# Antibody Fv designs against Enhancer of rudimentary homolog

Target, Enhancer of rudimentary homolog from Batrachochytrium dendrobatidis: MERQTRSWVEQGMKGTLKKDQHTILLLQAETTQRVWADFSTVEQAMEELISYFEHSLKEKAPNKLTLKYQIADFNRYIDTTPDIGCLVFDHETKSYVPHDKTWIKKQVFTMLRGIVVNK

Starting Fv, numbered sequentially along each chain: VH: QVQLVQSGAEVKKPGASVKVSCKASGYILTRYLIHWVRQAPGQRLEWMGWILPKDGTTRYSQKFQDRVTITRDTSTTTAYMELSSLRSEDTAVYYCALQAIVGLEPQFEIWGQGTMVTVSS VL: DIVMTQSPDSLAVSLGERATINCKSSQSLYEDVTGINELAWYQQKPGQPPNLLIYWDSNRASGVPDRFSGSGSGTDFTLTISSLQAEDVAVYYCHQDYDDETTFGGGTKVEIK

Backbone model:
């Protein structure tokens, strides 16, 4: 999977920038340094975070190609991670708005519920 | 809403191949599998395999792995199941079914309407 | 492969009476990482695809009447229809999704006595 390294400024300069909000994930695992990654949209950032969670589940059950889970499992993953947050660019204020675990859980719930329940 | 629509009934001779399509419509999930399951008249359901449309990863039942190929076309949101070297015992209804890998209702909730494949000599 | 064994093969029950279908797996279907028994129950009527009734051993799928319930542990699972209705005449299948090679039970045909 290619890592996105473009800034929102570069995307805007190309004239193809969507109105999506540049997002920075900040993560600190128990025993490691704080790490970060940036994304063109909130949805891409949440997708990457879901991927981290799914990887952690697969490490516990390495013989399964797929592992089914409930939203409560994701929420527990977020709650037990020492520190996690994100910064989302707000076009109106032209500044980054910080968001905590509660906001992140709501974003992921909306994404996953919309996929499953929206029928 | 997600719906699965399969191709129409097929009549084949022994030794031929059949390719059944399964088109997903509605919103497309990045975290789902398309399964293929068949049912011969009066018989149990038999799982044949699955594909992860995101990257084309497949898994096949041991029974069918030498004869089945599952593929997908992401531009049309369609999965395909091809069964080769057909025999009369392959006469069955072939279903596709969607499994959401993530979310609140993960199992085979959405099924295609089924495709009757008749193999007659 | 996980072998799924259903009993009985067929069952005749009077309207309004309880129907009980058993399913036994050759190994545990409990996923301790998520706490889920990866077993489902399907209803199939002639000429129709299977219809999901119960997922994760005991959760009713959307729109499934309260008279359907599932229960079980690791290897032994039960589908119960508390008060059989005429529209419940069908074949019922258990299905495991614990293993990558998922398998179905042999089915139980439920009829009105």

All structures and outcomes here were computed from predicted interfaces rather than measured.

## VH G103->V and VL E31->L

With VH G103->V and VL E31->L, the binder was predicted to bind far better than the starting design. In CDR-H3, G103 had only grazed target Y69 and Q70, whereas valine formed a backbone hydrogen bond with Y69. Valine favors an extended backbone, which may have steadied this pairing. In CDR-L1, leucine gave up the glutamate's salt bridge to target K64 and its packing on L67. The pose shifted, bringing VH Y27 against target R113, G114 and I115. Neither mutation could be credited alone, and both entered the running best.

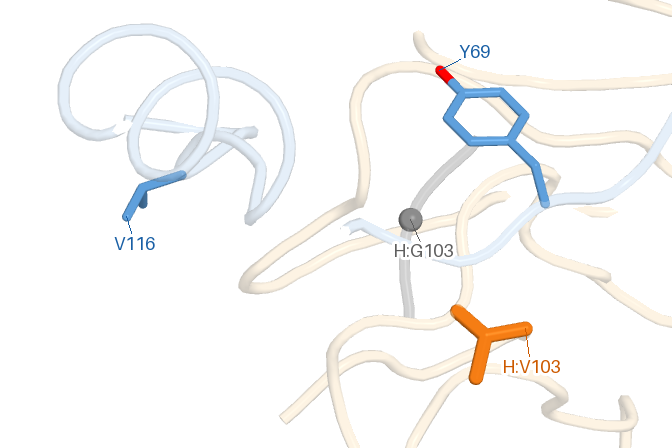
VH G103->V near target Y69 and V116, with the old side chain gray, the new one orange and target residues blue. Only one of the repeated predictions is pictured each time, with dashes for its possible hydrogen bonds; the discussion ignores those that don't recur across predictions.

## VH G26->R and VH I28->L

VH G26->R with VH I28->L left the complex's predicted stability about unchanged. These CDR-H1 positions lost their backbone hydrogen bonds to target V117 and I115, respectively, and the arginine merely brushed N118. In the shifted pose, new hydrogen bonds from VH R31, V103 and E105 to target S51, I71 and Q70 may have compensated. The running best stayed.

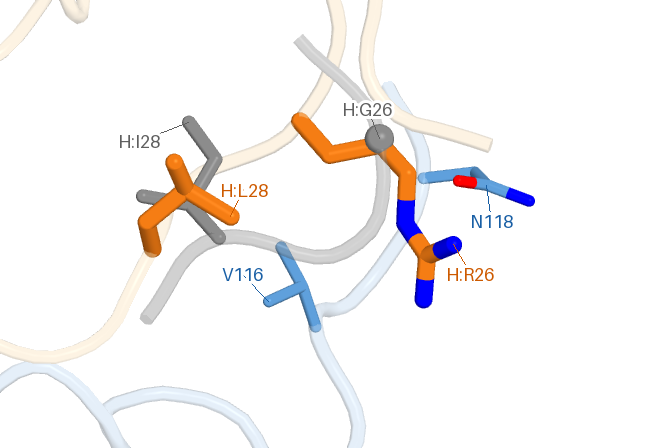
VH G26->R and I28->L near target V116 and N118.

## VH G26->P and VL D100->W

VH G26->P with VL D100->W seemed to hurt predicted binding badly, and was dropped. VH G26 had hydrogen-bonded to the backbone of target V117, while VL D100 in CDR-L3 had packed on target K64 and L65 and hydrogen-bonded to the L65 backbone. No reliable pose emerged. Proline restricts the backbone and tryptophan is far bulkier than aspartate, so either could have been responsible.

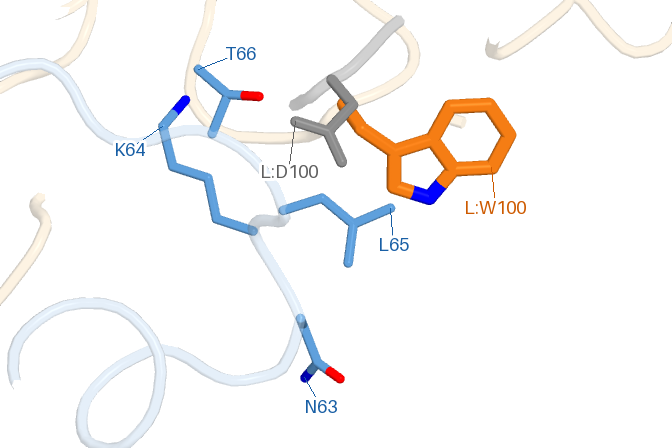
VL D100->W beside target N63, K64, L65 and T66.

## VH Y27->E and VH L52->F

The model indicated that VH Y27->E with VH L52->F greatly weakened the interface. Y27 had packed along target R113 to I115 and hydrogen-bonded to the backbone there, while L52 in CDR-H2 had scarcely reached target T66. The variant could not be placed with confidence and was discarded. Replacing an aromatic ring with a charge may have cost packing, or phenylalanine may have crowded CDR-H2.

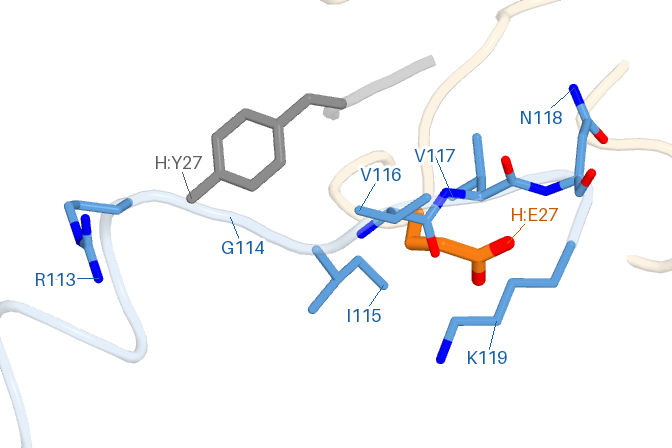
VH Y27->E alongside target R113 through K119.

## VH R31->E and VH R59->F

The design with VH R31->E and VH R59->F fell far below the running best in the predictions. R31 in CDR-H1 had formed salt bridges with target E47 and E54 and packed on I50, while R59 in CDR-H2 had rested on target L65. The new pose was uncertain, but a glutamate facing that acidic helix would probably be repelled. Neither mutation was kept.

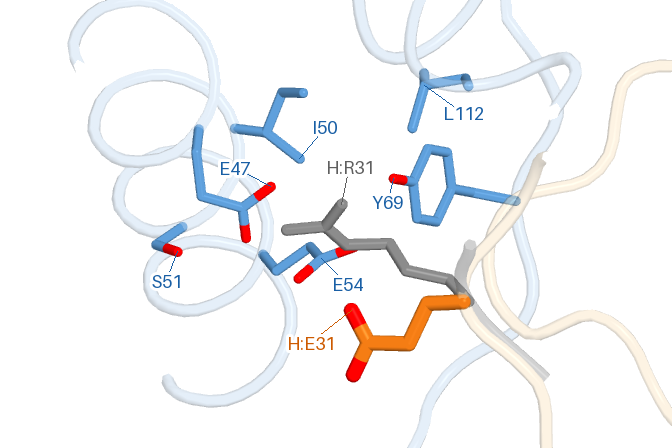
VH R31->E near target E47, I50, S51 and E54.

## VH G26->L and VH Y27->W

For the variant with VH G26->L and VH Y27->W, predicted affinity held roughly steady. Leucine packed on target V117 in place of the glycine's backbone hydrogen bond. Tryptophan lost the tyrosine's hold on target R113 to I115 and only skimmed V116 and K119, while VH V103 gained a backbone hydrogen bond with target I71. The tyrosine's contacts therefore looked replaceable, though the running best was retained.

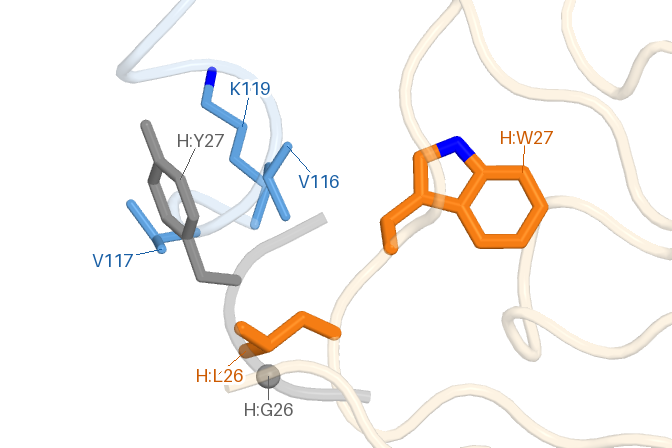
VH Y27->W and G26->L near target V116, V117 and K119.

## VH V102->T and VL D97->W

With VH V102->T and VL D97->W, the binder was expected to bind far worse. VH V102 in CDR-H3 had packed on target Y69 and L112. VL D97 in CDR-L3 had made a salt bridge with target K68 and, through its backbone, a hydrogen bond to K64. No trustworthy pose remained, and the pair was rejected. A hydroxyl in a hydrophobic contact and the loss of a lysine's charge partner were both plausible causes.

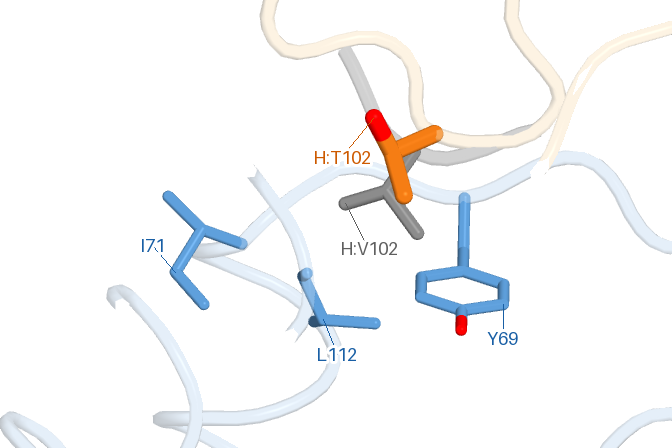
VH V102->T near target Y69, I71 and L112.

## VH L33->K and VL V33->W

VH L33->K with VL V33->W left the modelled complex about as stable as before. In CDR-H1, lysine turned a marginal contact with target T66 into a hydrogen bond. In CDR-L1, tryptophan lay on target L57, K60 and L67, just as valine had, so there appeared to be room for the ring but little to gain. Neither was carried forward.

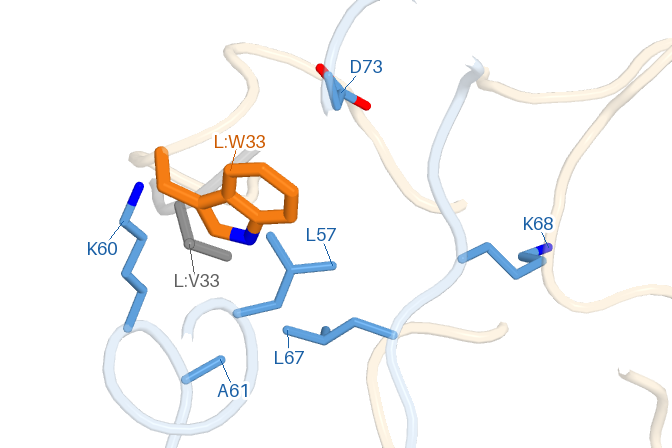
VL V33->W near target L57, K60, A61 and L67.

## VH G26->Y and VL D100->T

VH G26->Y with VL D100->T appeared to hurt predicted binding and was not kept. The tyrosine made no lasting contact, and VH Y27 lost its hydrogen bonds to target R113 and G114. Threonine still packed on target L65 but lacked the aspartate's hydrogen bond and K64 contact. Since arginine and leucine had been tolerated at VH 26, suspicion fell on the loss of VL D100, though it was not isolated.

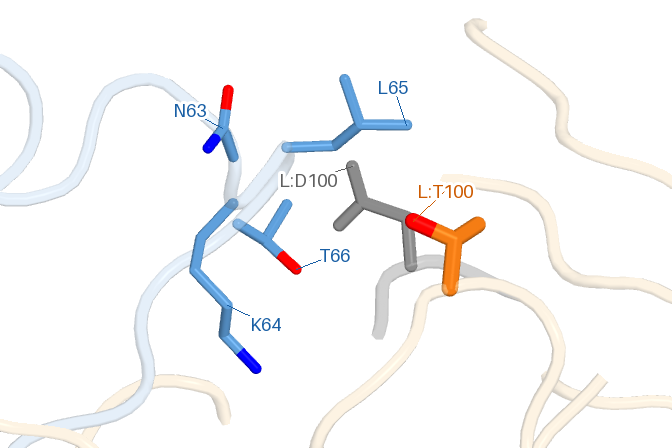
VL D100->T beside target N63, K64, L65 and T66.

## VH T30->V and VL W56->N

According to the model, VH T30->V with VL W56->N left the interface about as strong. In CDR-H1, threonine's packing on target G114 gave way to a faint valine contact with I115. In CDR-L2, asparagine exchanged the tryptophan's packing on target K68 and Q70 for a hydrogen bond to Q70, suggesting that this polar surface accepted either kind of partner. The running best did not change.

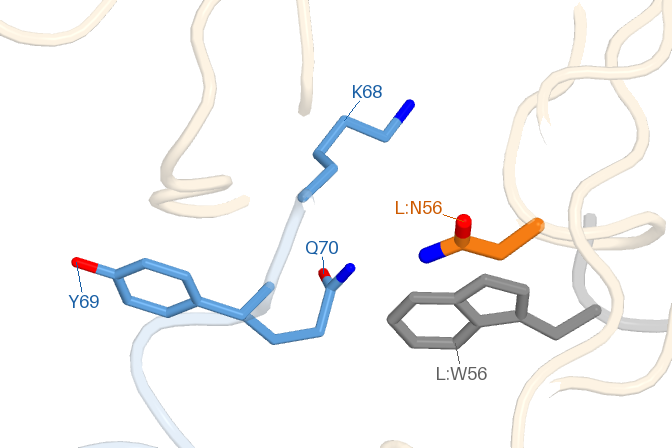
VL W56->N near target K68, Y69 and Q70.

## VH A100->P and VH Q107->Y

The design with VH A100->P and VH Q107->Y outperformed the running best in the predictions and replaced it. Proline, like alanine, hardly reached target K68, and tyrosine only brushed that lysine where glutamine had made no stable contact. These direct contacts did not explain the gain. The pair may have shaped CDR-H3 and its surroundings: VL E38 gained a salt bridge with target K68 and VH W50 packed on target T66, although VH Y27 lost its hydrogen bonds.

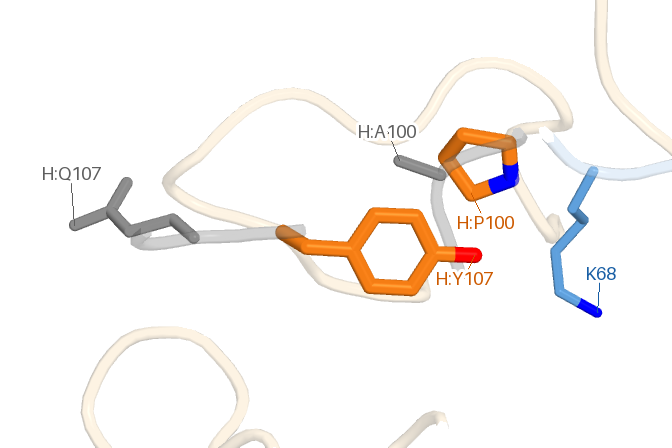
VH A100->P and Q107->Y near target K68.

## VL L31->I and VL D97->H

For the variant with VL L31->I and VL D97->H, predicted affinity declined sharply. L31 had been only lightly in contact with target L67, whereas D97 had held the salt bridge to target K68. The pose could not be determined reliably, and the pair was set aside. Histidine, like tryptophan earlier, removed the negative charge and added a ring, making position 97 the likelier cause.

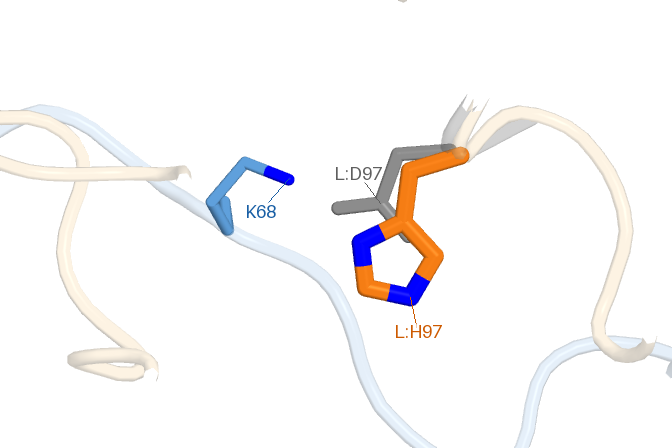
VL D97->H near target K68.

## VH L33->D and VL L31->F

With VH L33->D and VL L31->F, the binder was predicted to bind worse. Both replaced marginal contacts: aspartate formed a salt bridge with target K68, and phenylalanine packed on target A61, K64 and L67. However, VL E38 switched from target K68 to K64, and VL V33 lost its packing on target L67. The new residues may have displaced existing partners rather than added to them. Both were dropped.

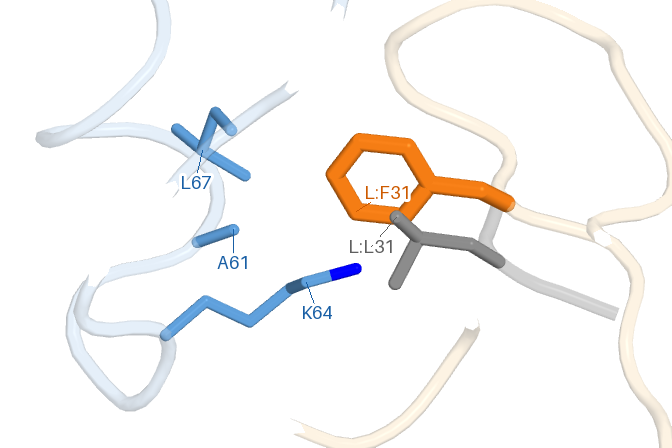
VL L31->F near target A61, K64 and L67.

## VH L29->S and VH L104->D

VH L29->S with VH L104->D stabilized the predicted complex and became the running best. In CDR-H1, serine gave up packing on target I115 and only skimmed M111 to G114. In CDR-H3, aspartate kept the contact with target I71 but lost F109, L112 and R113. Those losses did not explain the improvement. Smaller side chains may have let VH I28 settle in, as it gained a backbone hydrogen bond with target G114 and packed on G114 and I115.

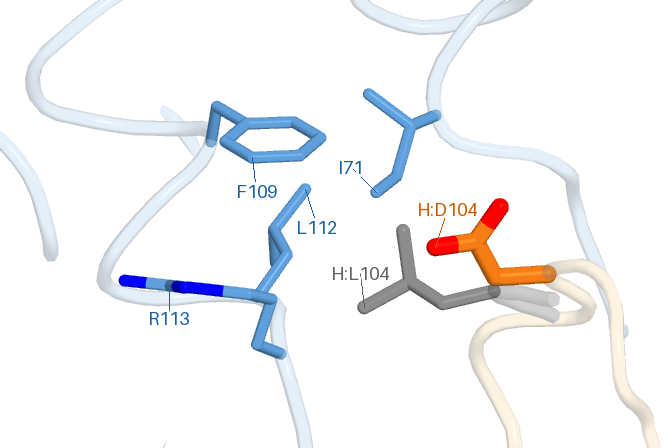
VH L104->D near target I71, F109, L112 and R113.

## VH L52->V and VL Y98->R

VH L52->V with VL Y98->R seemed neutral for predicted binding. Valine remained at the fringe of target T66, as leucine had. In CDR-L3, arginine lost the hydrogen bond from the tyrosine's backbone to target K64, perhaps offset by a new salt bridge between that lysine and VL D100. The running best stood.

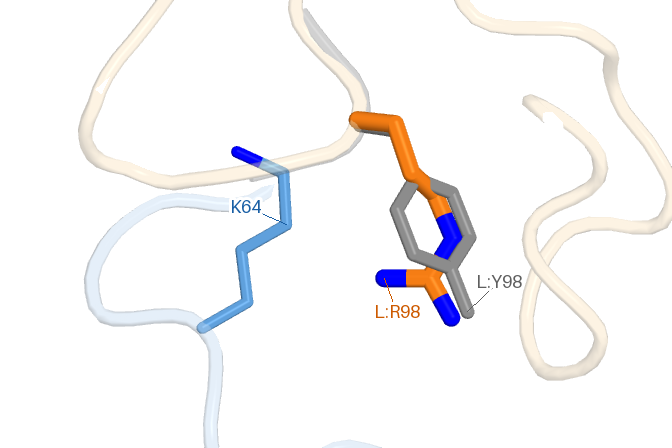
VL Y98->R near target K64.

## The final design

The best design carried VH L29->S, A100->P, G103->V, L104->D and Q107->Y with VL E31->L. It had a confidently modelled interface and was predicted to bind far better than the starting Fv.

Final sequence: VH: QVQLVQSGAEVKKPGASVKVSCKASGYISTRYLIHWVRQAPGQRLEWMGWILPKDGTTRYSQKFQDRVTITRDTSTTTAYMELSSLRSEDTAVYYCALQPIVVDEPYFEIWGQGTMVTVSS VL: DIVMTQSPDSLAVSLGERATINCKSSQSLYLDVTGINELAWYQQKPGQPPNLLIYWDSNRASGVPDRFSGSGSGTDFTLTISSLQAEDVAVYYCHQDYDDETTFGGGTKVEIK

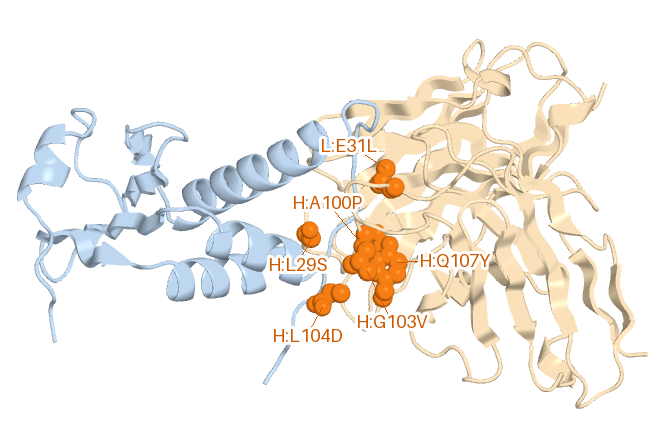
The final complex, with the target pale blue, the binder pale orange and side chains differing from the start as orange spheres.

## What the predictions favor

The predictions favored a CDR-H3 that paired its backbone with target Y69 through VH I101 and V103, with hydrophobic VH V102 against target Y69, I71 and L112. VH I28 supplied hydrophobic packing along target G114 to V116.

Charges were best matched to their neighbors: arginine at VH 31 for target E47 and E54, acidic VL D97 and E38 for target K68, and aspartate at VL 100 beside target K64 and L65. Designs that reversed the VH 31 charge or replaced VL D97, VL D100 or VH V102 fared worse, as did those with proline at VH 26 or glutamate at VH 27. Mutations always came in pairs, so individual blame remained an inference.

Extra bulk at VL 33 brought no predicted benefit, and smaller polar residues were favored together at VH 29 and 104. The predictions argued against adding contacts around target L67 and K68 at the expense of those already there.